# Mutating a nanobody against a Bacillota SGNH hydrolase-type esterase

The nanobody covered a mixed surface on its target, an SGNH hydrolase-type esterase domain-containing protein from Bacillota. One part was a strand presenting serine, arginine and tyrosine side chains. The rest was made of loops and helices, with a cluster of aromatic rings and several polar and acidic groups.

Target sequence: MSEHESYFSSNDTKYIVSGDSISKGVIYDEVRSRYIILEENYVSLLQSKLKGGIRNTARFGNTLMKGMGNLRKDVLKDKPNIVLIEYGGNDCDFHWNEIADNPDAEHNPKTDFKMFENILSEAISFLRSQHITPILMSLPPLNADKYFKWVSQSNPIAEQNILKWLGSVTKIYWWQERYNSTILKVSEMTKTPYIDVRGAFLEHPDFTKFLCSDGIHPNKDGHRIIYDKVLSFVEQNHSDLLQDNNRLALQ

Starting nanobody: EVQLVESGGGLVQPGGSLRLSCAASGFTFGLINMGWFRQAPGQEREFVALIRVRNGGTDYSDSAKGRFTISRDNAKNTVYLQMNSLKPEDTGVYFCAAATPLTMFDDPELYDYWGQGTQVTVSS

This is the structural model for those sequences.
Amino acid sequence: MSEHESYFSSNDTKYIVSGDSISKGVIYDEVRSRYIILEENYVSLLQSKLKGGIRNTARFGNTLMKGMGNLRKDVLKDKPNIVLIEYGGNDCDFHWNEIADNPDAEHNPKTDFKMFENILSEAISFLRSQHITPILMSLPPLNADKYFKWVSQSNPIAEQNILKWLGSVTKIYWWQERYNSTILKVSEMTKTPYIDVRGAFLEHPDFTKFLCSDGIHPNKDGHRIIYDKVLSFVEQNHSDLLQDNNRLALQ
Amino acid sequence: EVQLVESGGGLVQPGGSLRLSCAASGFTFGLINMGWFRQAPGQEREFVALIRVRNGGTDYSDSAKGRFTISRDNAKNTVYLQMNSLKPEDTGVYFCAAATPLTMFDDPELYDYWGQGTQVTVSS
């Protein structure tokens, strides 16, 4: 089916980034010992290269379900053309303090695995029903060893209890990988564009140097990897959305 | 069950001092950041102070800096707020709150656990 030439122009294109702390640009500041928002995060870098406007609605701590509730409101208000979806990192995560306190109990990820798949599929269907183009982003890989030390706060008893329940530190990575594989599965089932940020990190011999000391948040250099991958996707598939200077520079 | 119980509130004259306590139970105290928010009548809860489990780092609101000190005693699972040089503007209900280390310190939406509050009244 041919596109209708009259439904928008490149300069009028409206984007929403719907995501969590990664898209919010959250990094850990070692000097201040707190989380801060990186001004030169991947979304802000993209804005300088795109003709249209980006509204970043990402929030620290968002699961897909929380994000979907806000997305419905934002779509009605802003009427975007394109939505980039970045969720899963919080959905696959656990209440580690509860595990440390009661390692013999059952513990589940914050979002049920099947529920994550279903809500993601529903989000795509909703956006398409509104004539909005959804784009999925994969999850940057994590450093399981560092994240384990982070959630246990290097407390030996907490480490022992968490590991008793978890079985192996490696399973932190396996849990994230299952949700990342689900993002890819949904992309294929729904024929939704997929930006493989995870693969871009894994091409490096040591991707962990692009993560903060918490093992899960990309640092400043990690944000540049995400930015480069998203920009390359736009260059290869939607070059008409780029500022004219950027197109000349890439030749 | 996770519980946070505040104590130490009361009536004090301007320039006076109070020490608030928050006893924590039902989770591992050493894995959770703990802090204080306050709420004046008809206003939103506002951040006062936080002490981190990681490195014992602290944050204070602008109004609290230099007058209030947050501390904790891991053996007692208790967090304290020493409030000096109290002003009438400090009047309100003080809530103990807790969050995992994955939090922005002044965002109440990121705190998972809340106490019932203790009243502080600064009045001549």

Residues are numbered sequentially along each chain, not by an antibody scheme. However plausible they look, the structures and binding effects here were all computed, not measured. Each trial was made on the running best and compared with it.

## Trial 1: Arg52→His/Leu110→Trp

Binder Arg52, in CDR2, hydrogen-bonded to the backbone of target Ser33 and lay against target Arg34, despite their like charges. Binder Leu110, in CDR3, rested on target Phe60. The pair of mutations was predicted to diminish binding, so the starting design stayed.

Trp110 reached target Phe60 and Gly61, but His52 only grazed Ser33. The shorter histidine may have given up too much contact with the strand, although the tryptophan could also have contributed.

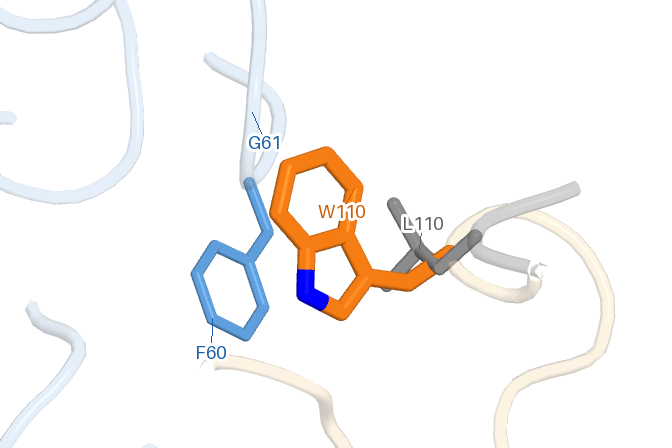
Leu110→Trp beside target Phe60 and Gly61, with the old side chain in gray, the new one in orange and target residues in blue. The close-ups each come from a single predicted structure, whose polar contacts are dashed; only those that persist from model to model count as bonds in the text.

## Trial 2: Ile32→Phe/Phe105→Leu

In the binder, CDR1 Ile32 touched target Asn97, and CDR3 Phe105 lay against target Arg34. These mutations were predicted to diminish binding sharply and were dropped.

Phe32 kept the Asn97 contact, whereas Leu105 hardly reached Arg34. An aromatic face suits arginine's flat, charged guanidinium group, so losing the ring at 105 was the likelier cause.

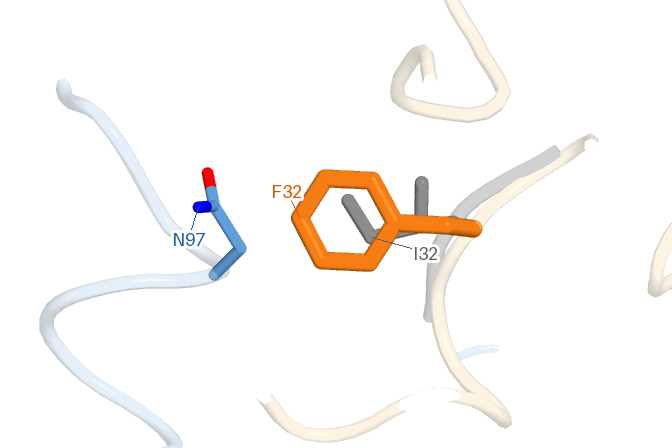
Ile32→Phe next to target Asn97.

## Trial 3: Asp59→Phe/Leu110→Phe

Binder Asp59, in CDR2, formed a salt bridge with target Arg34, while Leu110 met target Phe60. Putting phenylalanine at both positions was predicted to diminish binding greatly, and neither was kept.

Phe110 still met Phe60, but Phe59 settled against target Ser33 with no salt bridge. Elsewhere, binder Arg52 gained a hydrogen bond to target Tyr28, and binder Tyr113 lost one to target Glu98. Depriving Arg34 of its acidic partner plausibly accounted for part of the cost.

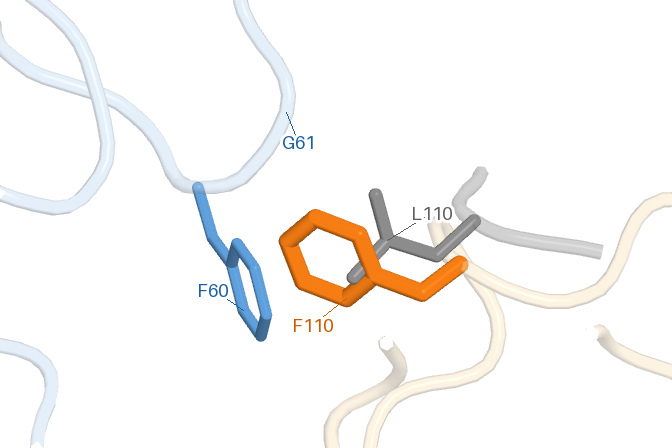
Leu110→Phe with target Phe60 and Gly61.

## Trial 4: Arg52→Tyr

This mutation replaced only the binder arginine that bonded to the target's Ser33 backbone and sat close to Arg34. It was predicted to boost binding and became part of the running best.

Tyr52 gave up the hydrogen bond but stayed against Arg34. Binder Asp59 also fitted more closely against that arginine, and binder Met104 picked up target Val26. A neutral ring probably relieved the repulsion between two positive charges while remaining large enough to cover Arg34, which histidine had not done.

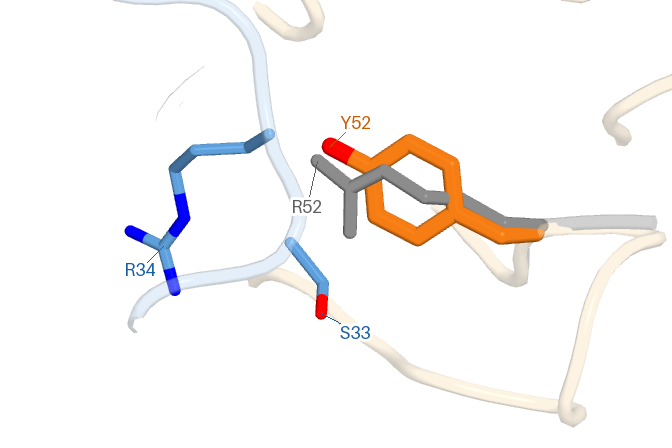
Arg52→Tyr alongside target Ser33 and Arg34.

## Trial 5: Asp59→Trp/Thr103→Leu

Binder Asp59 now had both close contact and a salt bridge with target Arg34, and CDR3 Thr103 lightly brushed target Tyr35 and Phe60. The combination was predicted to diminish binding severely and was discarded.

The nanobody could not be placed reliably, leaving no new contacts to interpret. Loss of the negative charge and crowding by larger side chains were both possible causes.

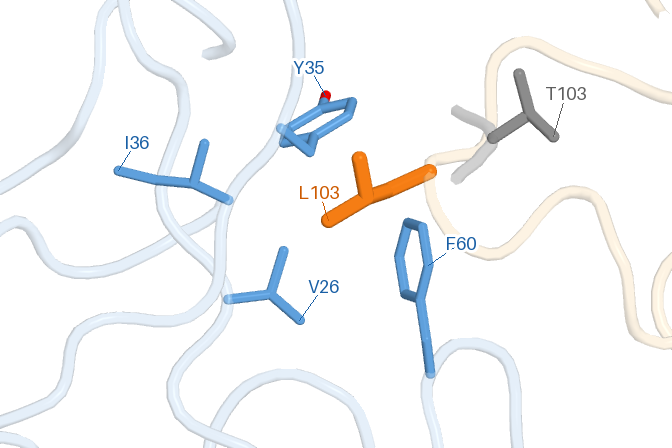
Thr103→Leu among target Val26, Tyr35, Ile36 and Phe60.

## Trial 6: Thr28→Arg/Asp107→Ile

Binder Thr28, in CDR1, hydrogen-bonded to target Asp101 through its backbone and side chain. Binder Asp107, in CDR3, formed a salt bridge with target Arg59. Together the mutations were predicted to diminish binding, leaving the running best unchanged.

Arg28 kept the backbone bond, made a salt bridge with Asp101, and both touched and hydrogen-bonded to target Ala100. Binder Met104 gained target Ile37. However, Ile107 had no lasting contact, and binder Glu109 also lost its bridge to Arg59. The losses around that arginine may have outweighed the gains.

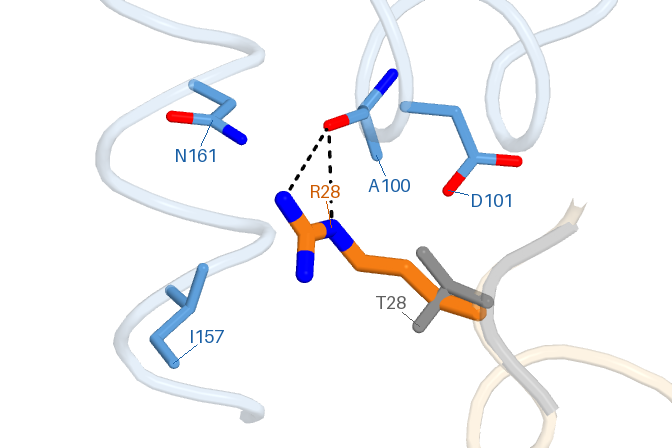
Thr28→Arg near target Ala100, Asp101, Ile157 and Asn161.

## Trial 7: Val53→Leu/Pro101→Asn

Binder Val53 in CDR2 and Pro101 in CDR3 both leaned on target Gln153. Changing them together was predicted to diminish binding by a wide margin, so both were retained as they were.

No dependable bound arrangement emerged. Leucine might have been too bulky, or asparagine too polar and flexible to replace proline, but the trial could not separate these ideas.

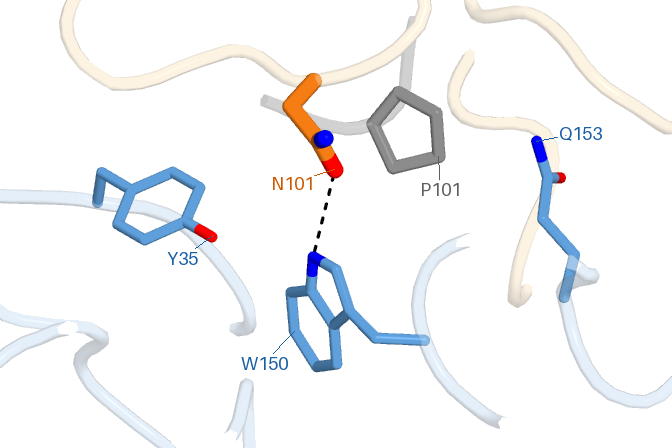
Pro101→Asn with target Tyr35, Trp150 and Gln153.

## Trial 8: Ile32→Phe/Gly57→Lys

Binder Ile32 contacted target Asn97, while Gly57 in CDR2 had no consistent partner. This pair was predicted to boost binding, and both mutations joined Tyr52 in the running best.

Phe32 remained on Asn97, and Lys57 extended along target Ser33 and hydrogen-bonded to it. Binder Met104 lost target Val26, and binder Tyr113 lost its bond to target Glu98. The added reach to Ser33 was a plausible benefit, though neither mutation was tested alone. Since Phe32 was acceptable here, suspicion for trial 2 fell further on Leu105.

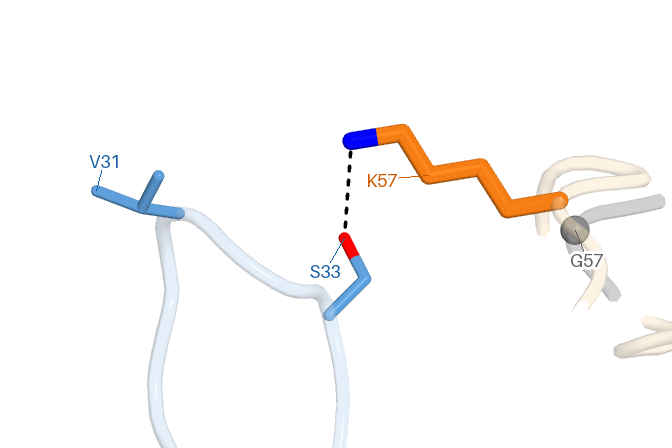
Gly57→Lys beside target Val31 and Ser33.

## Trial 9: Thr103→Phe

Binder Thr103 made only glancing contact with target Tyr35 and Phe60. Phenylalanine was predicted to diminish binding strongly and was not adopted.

The new ring merely skimmed Tyr35, a contact change too small to explain the result. Position 103 may need a small side chain to preserve the shape of CDR3, which would also fit the leucine variant in trial 5.

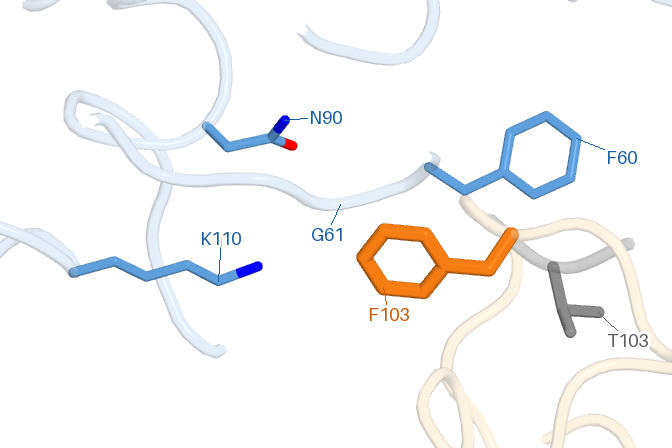
Thr103→Phe with target Phe60, Gly61, Asn90 and Lys110.

## Trial 10: Phe32→Leu/Lys57→Arg

Binder Phe32 sat against target Asn97, and Lys57 touched and hydrogen-bonded to target Ser33. Predicted binding was essentially unchanged by the two mutations, so the running best stood.

Leu32 still met Asn97. Arg57 lay against Ser33 without the hydrogen bond, and binder Tyr113 regained its bond to target Glu98. Both positions seemed to accept related side chains, unless opposing effects cancelled.

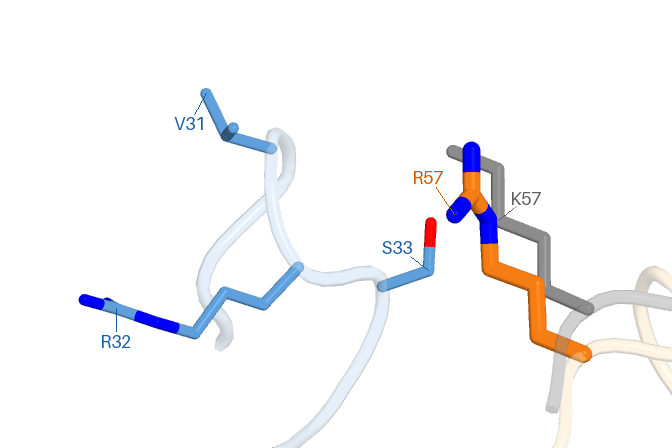
Lys57→Arg near target Val31, Arg32 and Ser33.

## Trial 11: Pro101→Val/Pro108→Lys

Of these two CDR3 prolines, Pro101 by now contacted target Trp150 and Gln153, while Pro108 had no stable target contact. Replacing both was predicted to boost binding, and the pair was carried forward.

Val101 touched the same residues, Lys108 found no steady partner, and binder Glu109 lost its salt bridge to target Arg59. The contacts therefore did not explain the gain. Proline restricts the backbone, so the loop may have settled more comfortably after the change. The Glu109 bridge, also lost in trial 6, appeared dispensable.

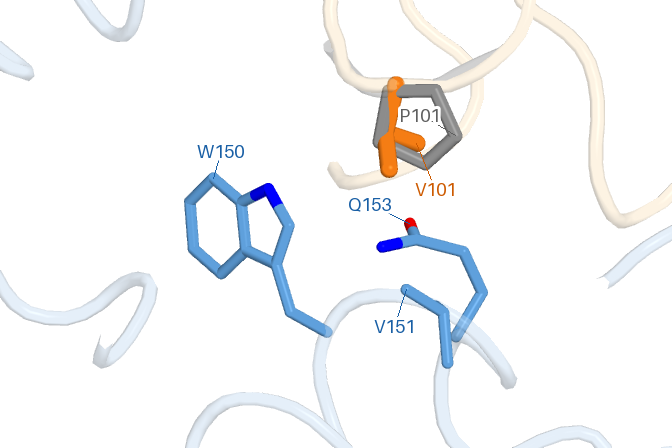
Pro101→Val next to target Trp150, Val151 and Gln153.

## Trial 12: Asn55→Asp

Binder Asn55, in CDR2, hydrogen-bonded to target Ser33. Aspartate was predicted to leave binding about the same, and asparagine stayed.

Asp55 preserved the bond, while binder Lys57 gained one to the backbone of target Val31. A serine hydroxyl can pair with either an amide or a carboxylate, which probably made these similarly sized residues interchangeable.

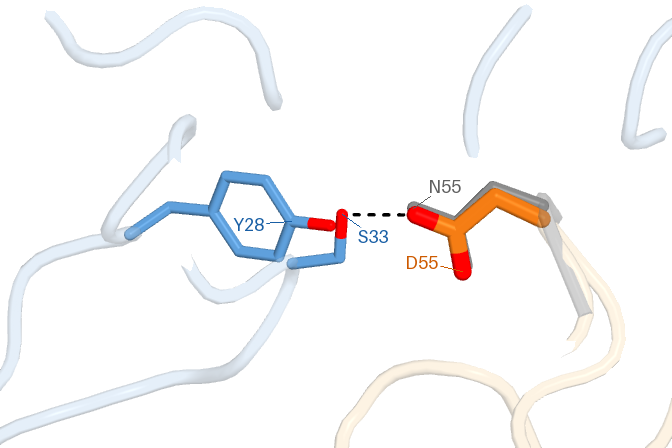
Asn55→Asp with target Tyr28 and Ser33.

## Trial 13: Leu31→Asn/Tyr52→Ser

Binder Leu31, in CDR1, nestled among target Asn97, Ser152, Gln153 and Ala158, and Tyr52 covered target Arg34. The two polar replacements were predicted to diminish binding heavily and were set aside.

The modelled complex was too uncertain to show new contacts. Both mutations removed nonpolar surface that had fitted against the target, so either or both could have been responsible.

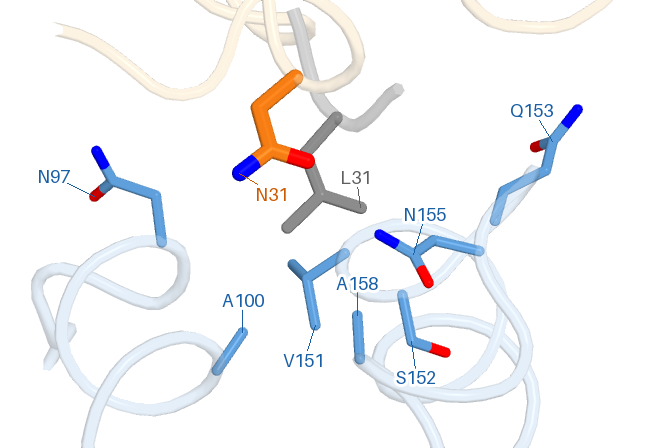
Leu31→Asn amid target residues including Asn97, Ser152, Gln153 and Ala158.

## Trial 14: Leu102→Ile

Binder Leu102, in CDR3, occupied a hydrophobic patch formed by target Tyr35, Phe60, Tyr147 and Ile216. Its isomer made no appreciable difference to predicted binding, and leucine was retained.

Ile102 contacted target Phe60 and Trp150. The patch seemed broad enough to accommodate a differently branched side chain of the same size.

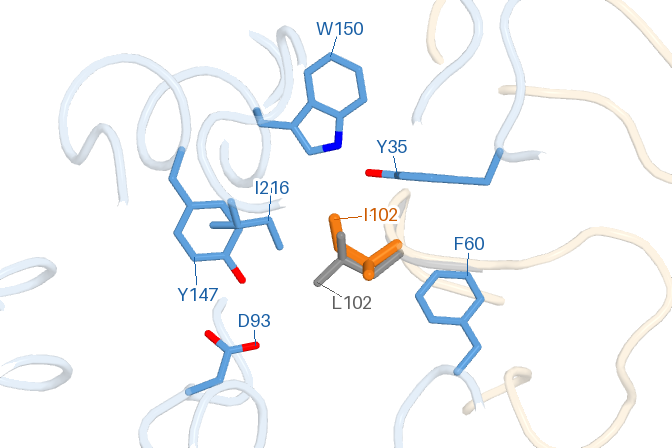
Leu102→Ile among target Tyr35, Phe60, Asp93, Tyr147, Trp150 and Ile216.

## Trial 15: Phe27→Arg/Arg54→Leu

Binder Phe27, in CDR1, scarcely reached target Asp101, while CDR2 Arg54 lay against target Trp150. The mutations were predicted to diminish binding steeply, and neither went forward.

Arg27 formed a salt bridge with Asp101, but neighbouring Thr28 traded a hydrogen bond to that residue for simple contact. Leu54 met target Gln153 instead of Trp150. Possible costs included a lost cation–π interaction with the tryptophan and a disturbed CDR1, whose fold often relies on this phenylalanine.

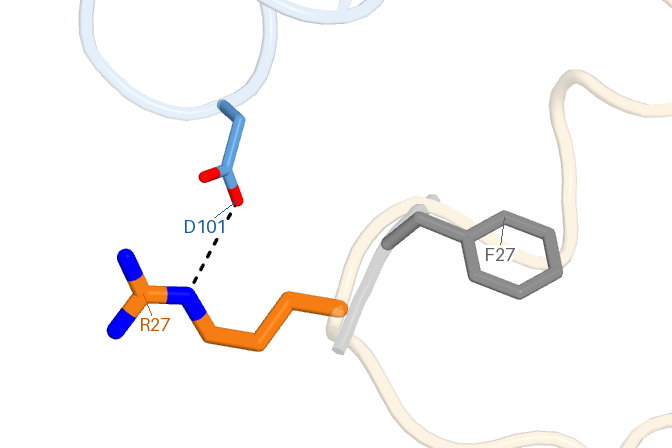
Phe27→Arg beside target Asp101.

## Trial 16: Phe105→Asp

The ring of binder Phe105 rested against target Arg34. Swapping it for an acid was predicted to diminish binding, so the ring stayed.

Asp105 did form a salt bridge with Arg34, but binder Asp59 lost its close fit against that residue. With an acidic partner already present, the arginine probably benefited more from aromatic cover than from another charge that had to shed water. Trial 2 was consistent with that reading.

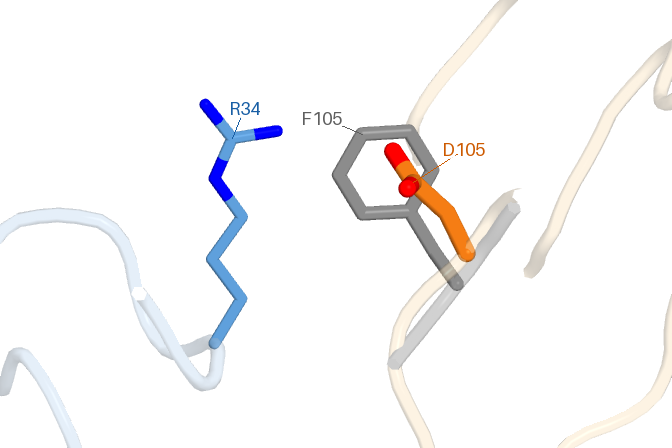
Phe105→Asp next to target Arg34.

## Trial 17: Phe27→Leu

Binder Phe27, only marginally in contact with target Asp101, was changed alone this time. Predicted binding held roughly level, and the running best was kept.

Leu27 likewise just brushed Asp101. This position seemed to contribute little directly, and leucine may have filled any structural role adequately.

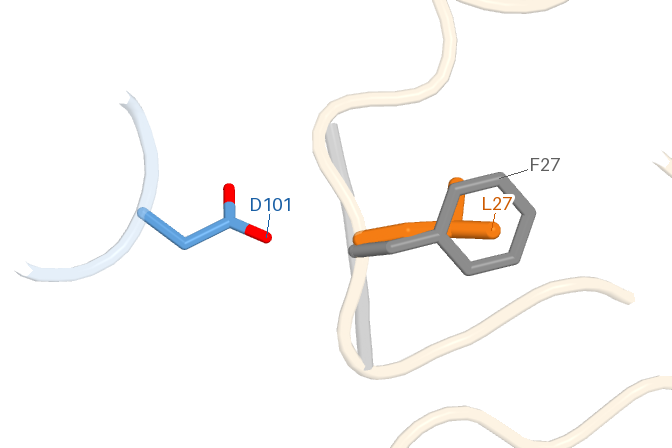
Phe27→Leu near target Asp101.

## The overall best design

The design from trial 11 finished best, carrying Ile32→Phe/Arg52→Tyr/Gly57→Lys/Pro101→Val/Pro108→Lys. Together these mutations were predicted to boost binding greatly over the start, and the interface was modelled with confidence.

Final nanobody: EVQLVESGGGLVQPGGSLRLSCAASGFTFGLFNMGWFRQAPGQEREFVALIYVRNGKTDYSDSAKGRFTISRDNAKNTVYLQMNSLKPEDTGVYFCAAATVLTMFDDKELYDYWGQGTQVTVSS

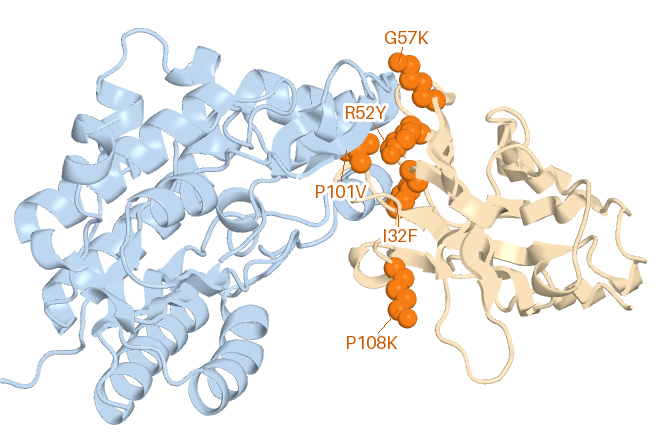
The whole final complex, with the target in pale blue, the binder in pale orange and side chains that differ from the start as orange spheres.

## What this target wants from a binder

The predictions most clearly favored surrounding target Arg34 with aromatic rings at binder positions 52 and 105 and an acid at 59. Beside it, target Ser33 suited a small hydrogen-bonding residue at binder position 55 and, on evidence from paired mutations, lysine or arginine at 57.

The target's aromatic cluster was covered by nonpolar CDR3 residues: Val101, leucine or isoleucine at 102, Met104 and Leu110. Binder Val53 met target Gln153, and Arg54 met target Trp150. In CDR1, the favored design kept Thr28 bonded to target Asp101 and hydrophobic residues at 31 and 32 against target Asn97. Most of these positions were never changed alone, so their individual importance remained uncertain.

The predictions argued against a positive charge at binder position 52, bulk at 103 and loss of the ring at 105. Less directly, they disfavored removing the acid at 59 or putting small polar residues in place of well-fitted nonpolar surface. New salt bridges were no guarantee either, since the variants that added one at binder position 27, 28 or 105 were all predicted to bind less well.